# Nanobody mutations against a PqqD family protein

The target was a PqqD family protein from *Parasphingorhabdus* sp.

Target sequence: MQLSGSSKLMHSEDVIFSEIDGETILMDGDLEHYYGMEPVSTEIWKLMNAEISFDGLISQLVKIYEISAEQCKEDITPFLQKLYDRKMIVVAE

Starting nanobody (both chains numbered sequentially): QVQLQESGGGLVQAGGSLRLSCAASGNTFGINNLGWYRQAPGKEREFVAAITYYGRTNYADSVKGRFTISRDNAKNTVYLQMNSLKPEDTAVYYCASLFLDYWGQGTQVTVSS

Co-folded model of the target and the binder:
């Protein structure tokens, strides 16, 4: 995945997810596995409910968690990469 | 980066019990499901049990009713209580955050007849 500040992030049409008792559950496309999201991952997932730029996502998260933009990028890029690799998000330039 | 450290493995008689622990340390962001997998010699790694951050559990059929997974989010630690152990449970047990593809080094469980 190549990601720039202007890259657009959103949920894949193929992803199945639900919110059950405050827990966001993601299922992969073959429904053999599911992932329950911890609170920060849940916030990131929800911020992508509508299309958002990478810079926009970083901007929202630094307000919530009081961290630098650089630290935020470092922390979340591996997570976004895994979502992309698992076809749970799409990235457009 | 996350480190996963298993403990609690060992040698036990059939019918006995063991409790495994898996402590997560480092940057805990993105640790979602934590689970236990096992691999016996000459076999593929197989799923044992998993637990979500909020405590929703899932078990392989071969361990239902005998094994119980739990977690303590304040300690970032997951436990596997293994009761009524059988020789077929002999394996290296791995803790994993499967979503992030982080794996521990494994702990040996050996069940003697």

All structures and outcomes were predicted by a model rather than measured, and may not reflect real binding.

## R56Y+L100R

The binder's R56, in CDR2, formed a salt bridge with target E23, while L100, in CDR3, grazed target K82. The bottom line on R56Y+L100R was poorer predicted binding, and the starting nanobody remained the working design. No reliable pose emerged. Removing the salt bridge or placing arginine near a lysine could each have been costly, but the effects were not separated.

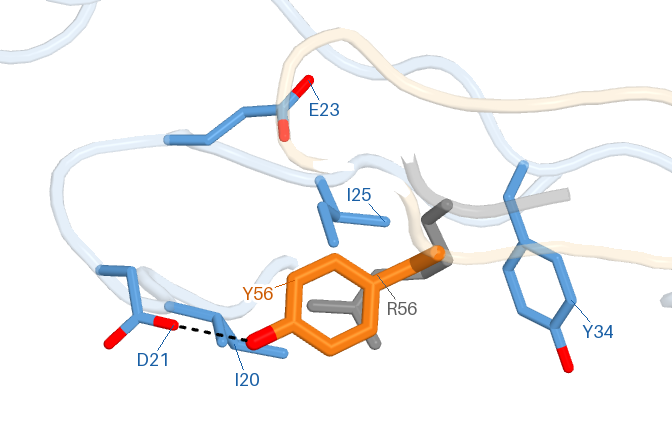
Close-up of R56Y with target I20, D21, E23, I25 and Y34, showing the old side chain in gray, the new one in orange and target residues in blue. Here and below, any dashes link polar atoms that lie close in one sampled model; some don't hold up in repeat predictions, and the text doesn't count them.

## Y54R

The binder's Y54, in CDR2, rested against target E23. With Y54R, the predicted association deteriorated, and the mutation was dropped. The model could not place the binder with confidence, which suggested that a complementary charge was no substitute for the aromatic ring.

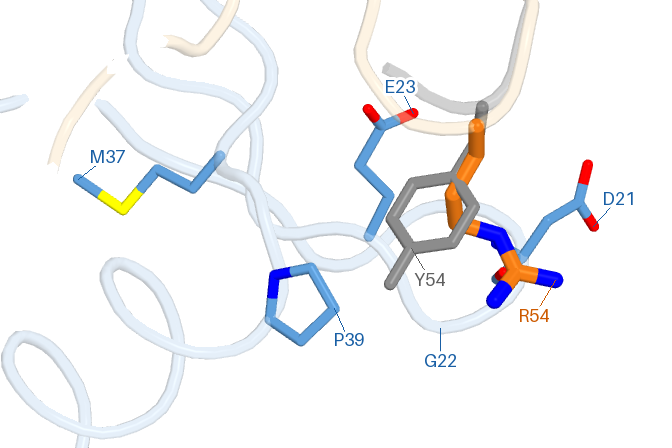
Close-up of Y54R with target D21, G22, E23, M37 and P39.

## T52L

The binder's T52, in CDR2, hydrogen-bonded to target E23 and lay against E23 and G36. As long as T52L was included, the binder was expected to underperform the working design, so threonine stayed. The pose became uncertain. Leucine lacks the hydroxyl and may have been too bulky beside the target strand.

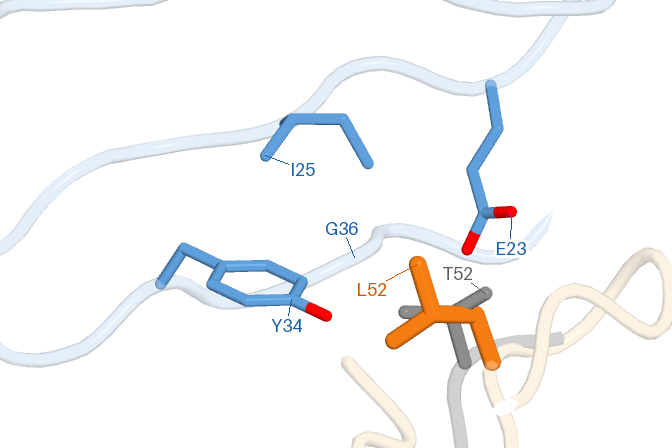
Close-up of T52L with target E23, I25, Y34 and G36.

## F29V

The binder's F29, in CDR1, contacted target V40, I44, D75, I76 and F79, a largely hydrophobic helical patch. The bottom line on F29V was greatly improved predicted binding, and this became the working design. Valine touched only V40 and F79, but binder N27 now met target D75 and hydrogen-bonded to its backbone, while the binder's G30 backbone gained a bond to target S41. The smaller side chain probably let the loop settle closer.

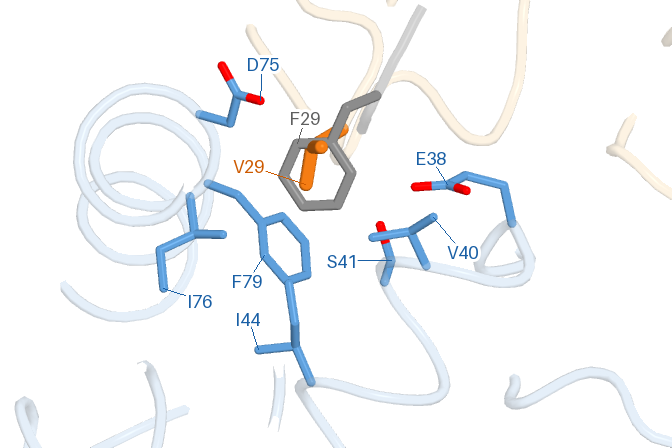
Close-up of F29V with target E38, V40, S41, I44, D75, I76 and F79.

## T28I

The binder's T28, in CDR1, made only marginal contact with target E38. With T28I, the modelled association deteriorated sharply, and the mutation was rejected. Isoleucine was equally peripheral, although a hydrogen bond between binder N32 and target S41 disappeared. The contacts did not readily explain so large a loss.

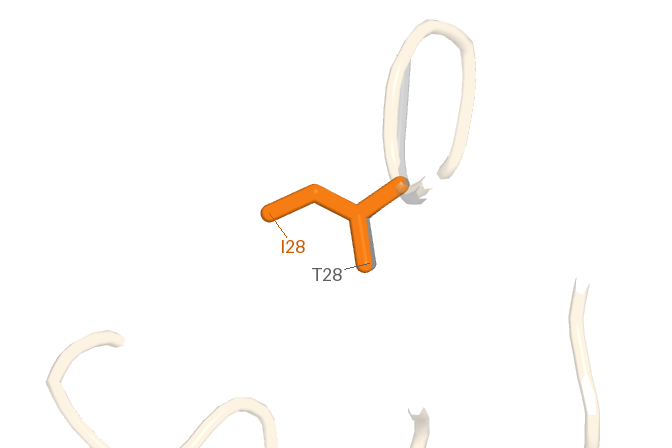
Close-up of T28I, with no target residue near enough to be drawn.

## G30F

The binder's G30, in CDR1, hydrogen-bonded through its backbone to target E38 and S41. Carrying G30F, the binder was predicted to fall far short of the working design, so glycine stayed. The ring reached target V40, S41, I44, I76 and F79, but the backbone bonds vanished, as did binder N27's contacts with D75 and binder V29's with F79. Filling this patch apparently displaced the loop.

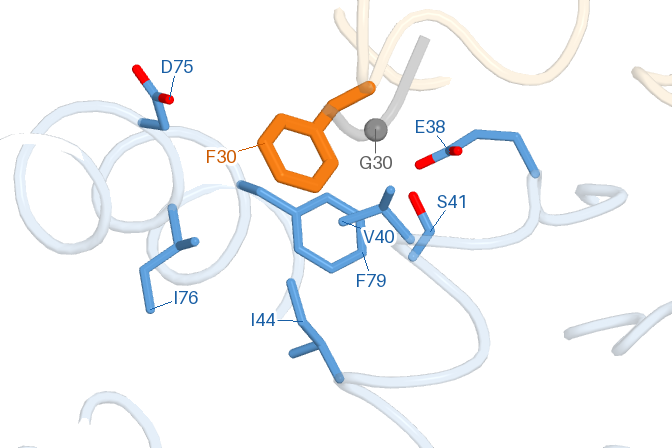
Close-up of G30F with target E38, V40, S41, I44, D75, I76 and F79.

## N27T

The binder's N27, in CDR1, lay against target D75 and hydrogen-bonded to its backbone. The bottom line on N27T was much poorer predicted binding, and asparagine was retained. Threonine still touched D75 but made no hydrogen bond, perhaps for lack of reach. The bond from binder N32 to target S41 was also lost.

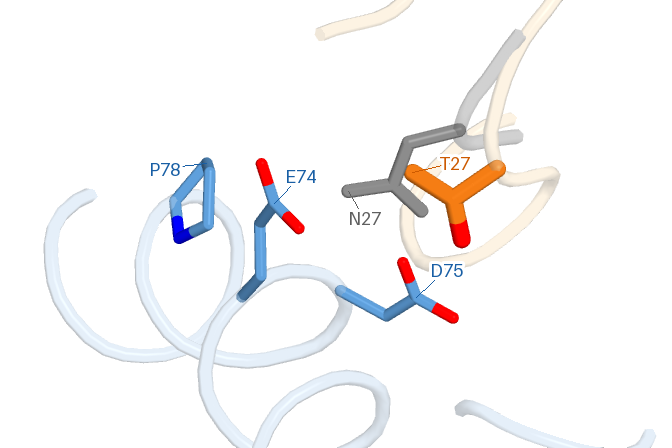
Close-up of N27T with target E74, D75 and P78.

## T52L+Y53W

In the working design, the binder's T52 contacted target Y34, and its CDR2 neighbor Y53 contacted target E38 and P39. With T52L+Y53W, the predicted association deteriorated severely, and neither mutation was kept. No dependable pose was found. T52L had already fared poorly alone, so tryptophan's contribution remained unclear.

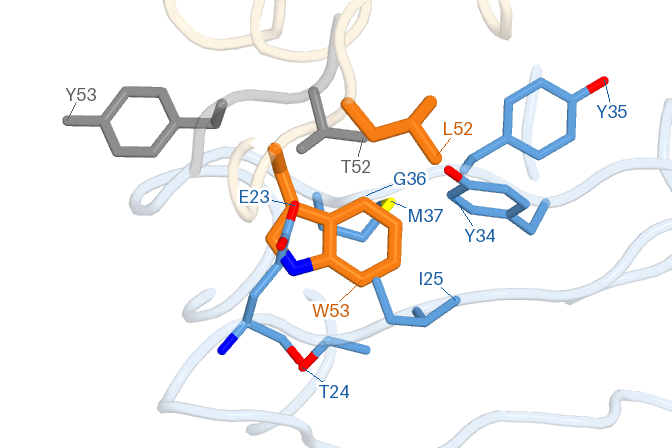
Close-up of T52L+Y53W, laid onto the earlier design's pose, with target E23, T24, I25, Y34, Y35, G36 and M37.

## N32G

The binder's N32, in CDR1, touched target M37 and hydrogen-bonded to S41 and the E38 backbone. As long as N32G was included, the binder was expected to outbind the working design, so it was carried forward. Glycine bonded to E38 through its own backbone. Binder N33 gained a backbone-to-backbone bond with target G36, binder F99 reached M37, and binder V29 reached D75. Binder N33's bond to target Y34 and binder R56's contact with it were lost. Removing the side chain plausibly allowed a closer backbone fit, and the S41 bond proved dispensable.

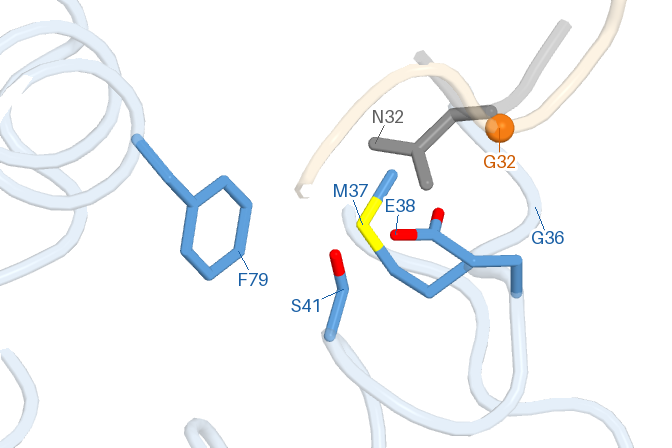
Close-up of N32G with target G36, M37, E38, S41 and F79.

## N33D+L100Q

The binder's N33, in CDR1, hydrogen-bonded to the target's G36 backbone, while binder L100 brushed target K82 and R86. The bottom line on N33D+L100Q was improved predicted binding, and both mutations entered the working design. D33 kept the G36 bonds and lay against Y35 and G36, despite the like charge of target E23 nearby. Q100 lightly touched target P78, F79 and K82. Binder G32 lost its bond to E38, and binder T52 its contact with E23. A closer strand fit or a more polar interface rim may have helped, but neither mutation could be credited alone.

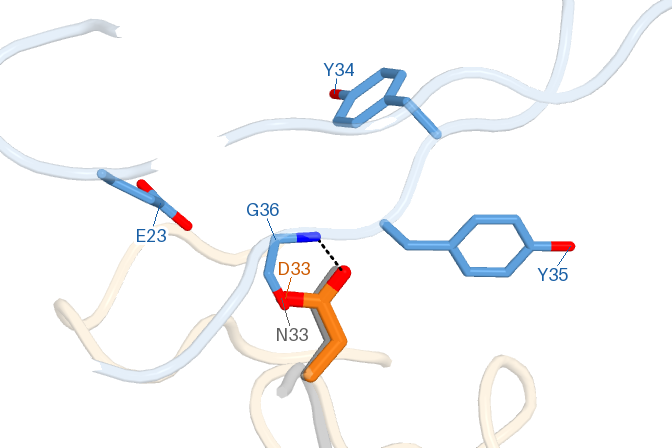
Close-up of N33D with target E23, Y34, Y35 and G36.

## Q100G

The binder's Q100 sat loosely beside target P78, F79 and K82. With Q100G, the modelled association weakened, and glutamine stayed. Glycine formed a backbone hydrogen bond to K82, but added flexibility in CDR3 may have outweighed it.

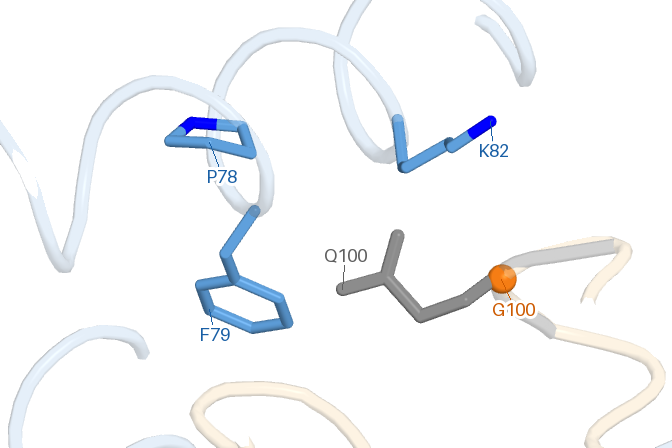
Close-up of Q100G with target P78, F79 and K82.

## Y54R in the updated working design

The binder's Y54 still rested against target E23. With Y54R included, the binder was predicted to trail the working design, and tyrosine was retained. This time arginine had a defined position, touching target D21 and E23 and hydrogen-bonding to the D21 backbone. It formed no salt bridge, and the more rigid ring presumably suited this surface better.

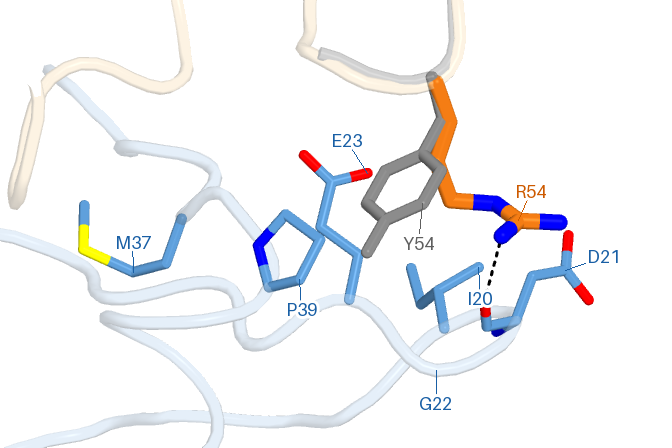
Close-up of Y54R with target I20, D21, G22, E23, M37 and P39.

## D33L+Y54E

The binder's D33 lay along target Y35 and G36, hydrogen-bonding to the G36 backbone, while binder Y54 contacted target E23. The bottom line on D33L+Y54E was far poorer predicted binding, and both mutations were discarded. The pose was unresolved. Leucine removed a polar side chain from the strand edge and glutamate brought negative charge toward E23, so either could have been responsible.

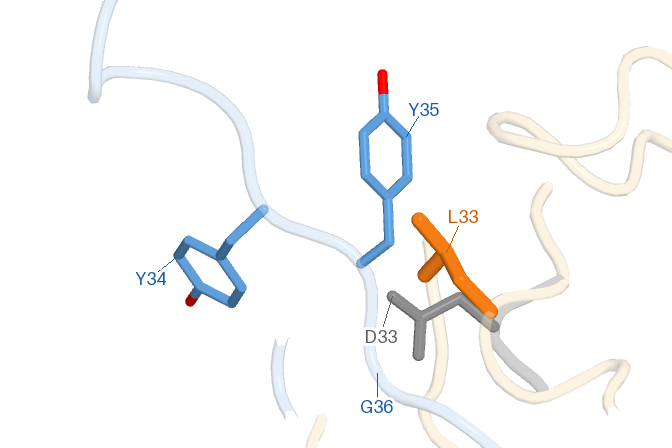
Close-up of D33L, laid onto the earlier design's pose, with target Y34, Y35 and G36.

## G30I

The binder's G30 backbone remained bonded to target E38 and S41. With G30I, the predicted association deteriorated markedly, and glycine was kept. No credible pose emerged, possibly because branching next to the backbone crowded this close approach.

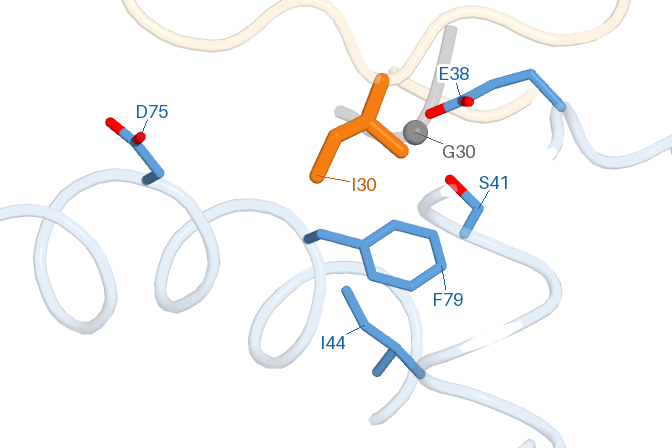
Close-up of G30I with target E38, S41, I44, D75 and F79.

## G30R

This design replaced the same binder glycine with a long, positive side chain near target E38. As long as G30R was included, the binder was expected to lag far behind the working design, so it was rejected. The binder's placement was uncertain, and any attraction to E38 apparently could not offset the bulk.

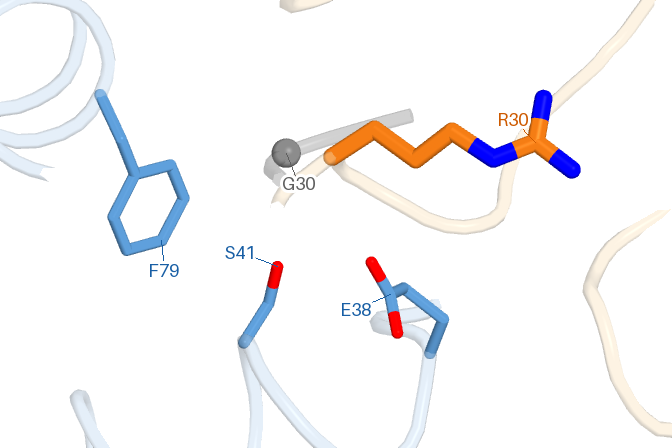
Close-up of G30R with target E38, S41 and F79.

## G30E

Here a negative side chain replaced binder G30 beside target E38 and S41. The bottom line on G30E was much weaker predicted binding, leaving the working design unchanged. Again there was no trustworthy pose. Repulsion from E38 was possible, but the losses with aromatic, aliphatic and positive residues pointed to limited space or a need for glycine's backbone flexibility.

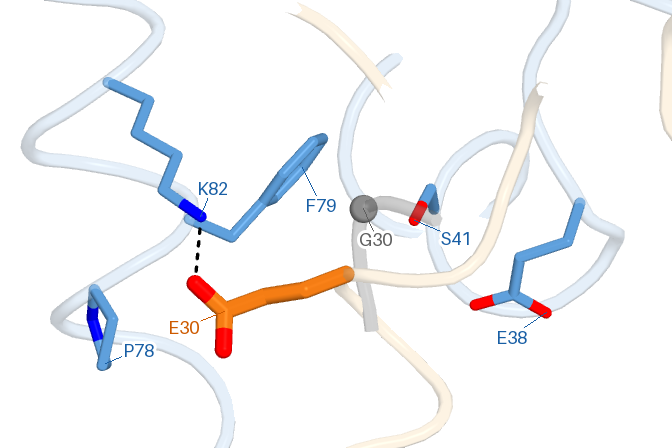
Close-up of G30E with target E38, S41, P78, F79 and K82.

## Final design and target preferences

The best design carried F29V+N32G+N33D+L100Q and was predicted to bind far better than the starting nanobody, with a confidently modelled interface.

Final sequence: QVQLQESGGGLVQAGGSLRLSCAASGNTVGIGDLGWYRQAPGKEREFVAAITYYGRTNYADSVKGRFTISRDNAKNTVYLQMNSLKPEDTAVYYCASLFQDYWGQGTQVTVSS

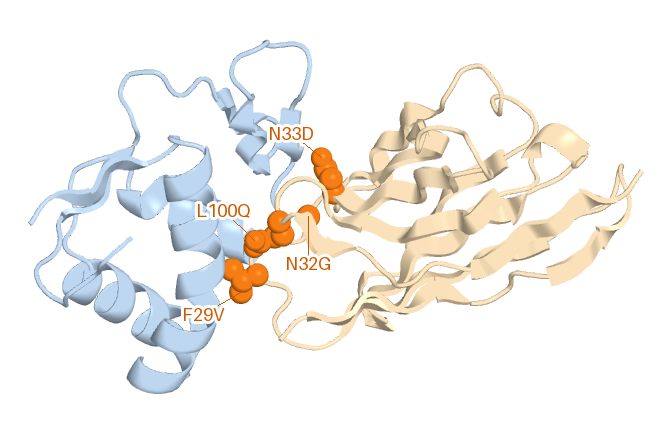
The final complex, with the target in pale blue, the binder in pale orange and side chains differing from the start as orange spheres.

The predictions favored a compact CDR1: an amide at binder position 27 for the target's D75 backbone, a small hydrophobic residue at 29 for V40 and F79, and glycines at 30 and 32. Threonine was preferred to isoleucine at 28. Aspartate at 33, against target Y35 and G36, was favored together with glutamine at 100.

In CDR2, the favored binder residues were a small, polar T52, Y53 against target E38 and P39, and Y54 and R56 engaging target E23. In CDR3, the aromatic F99 sat among target L26, Y35, M37, F79, K82, L83, R86 and M88, and the backbones of binder L98 and F99 bonded to R86. Neither residue was mutated, so their importance was inferred from contacts alone.

The predictions disfavored every side chain tried at binder position 30, phenylalanine at 29, leucine at 52, arginine at 54 and glycine at 100. Close backbone fit appeared to matter more than added bulk or nominal charge pairing.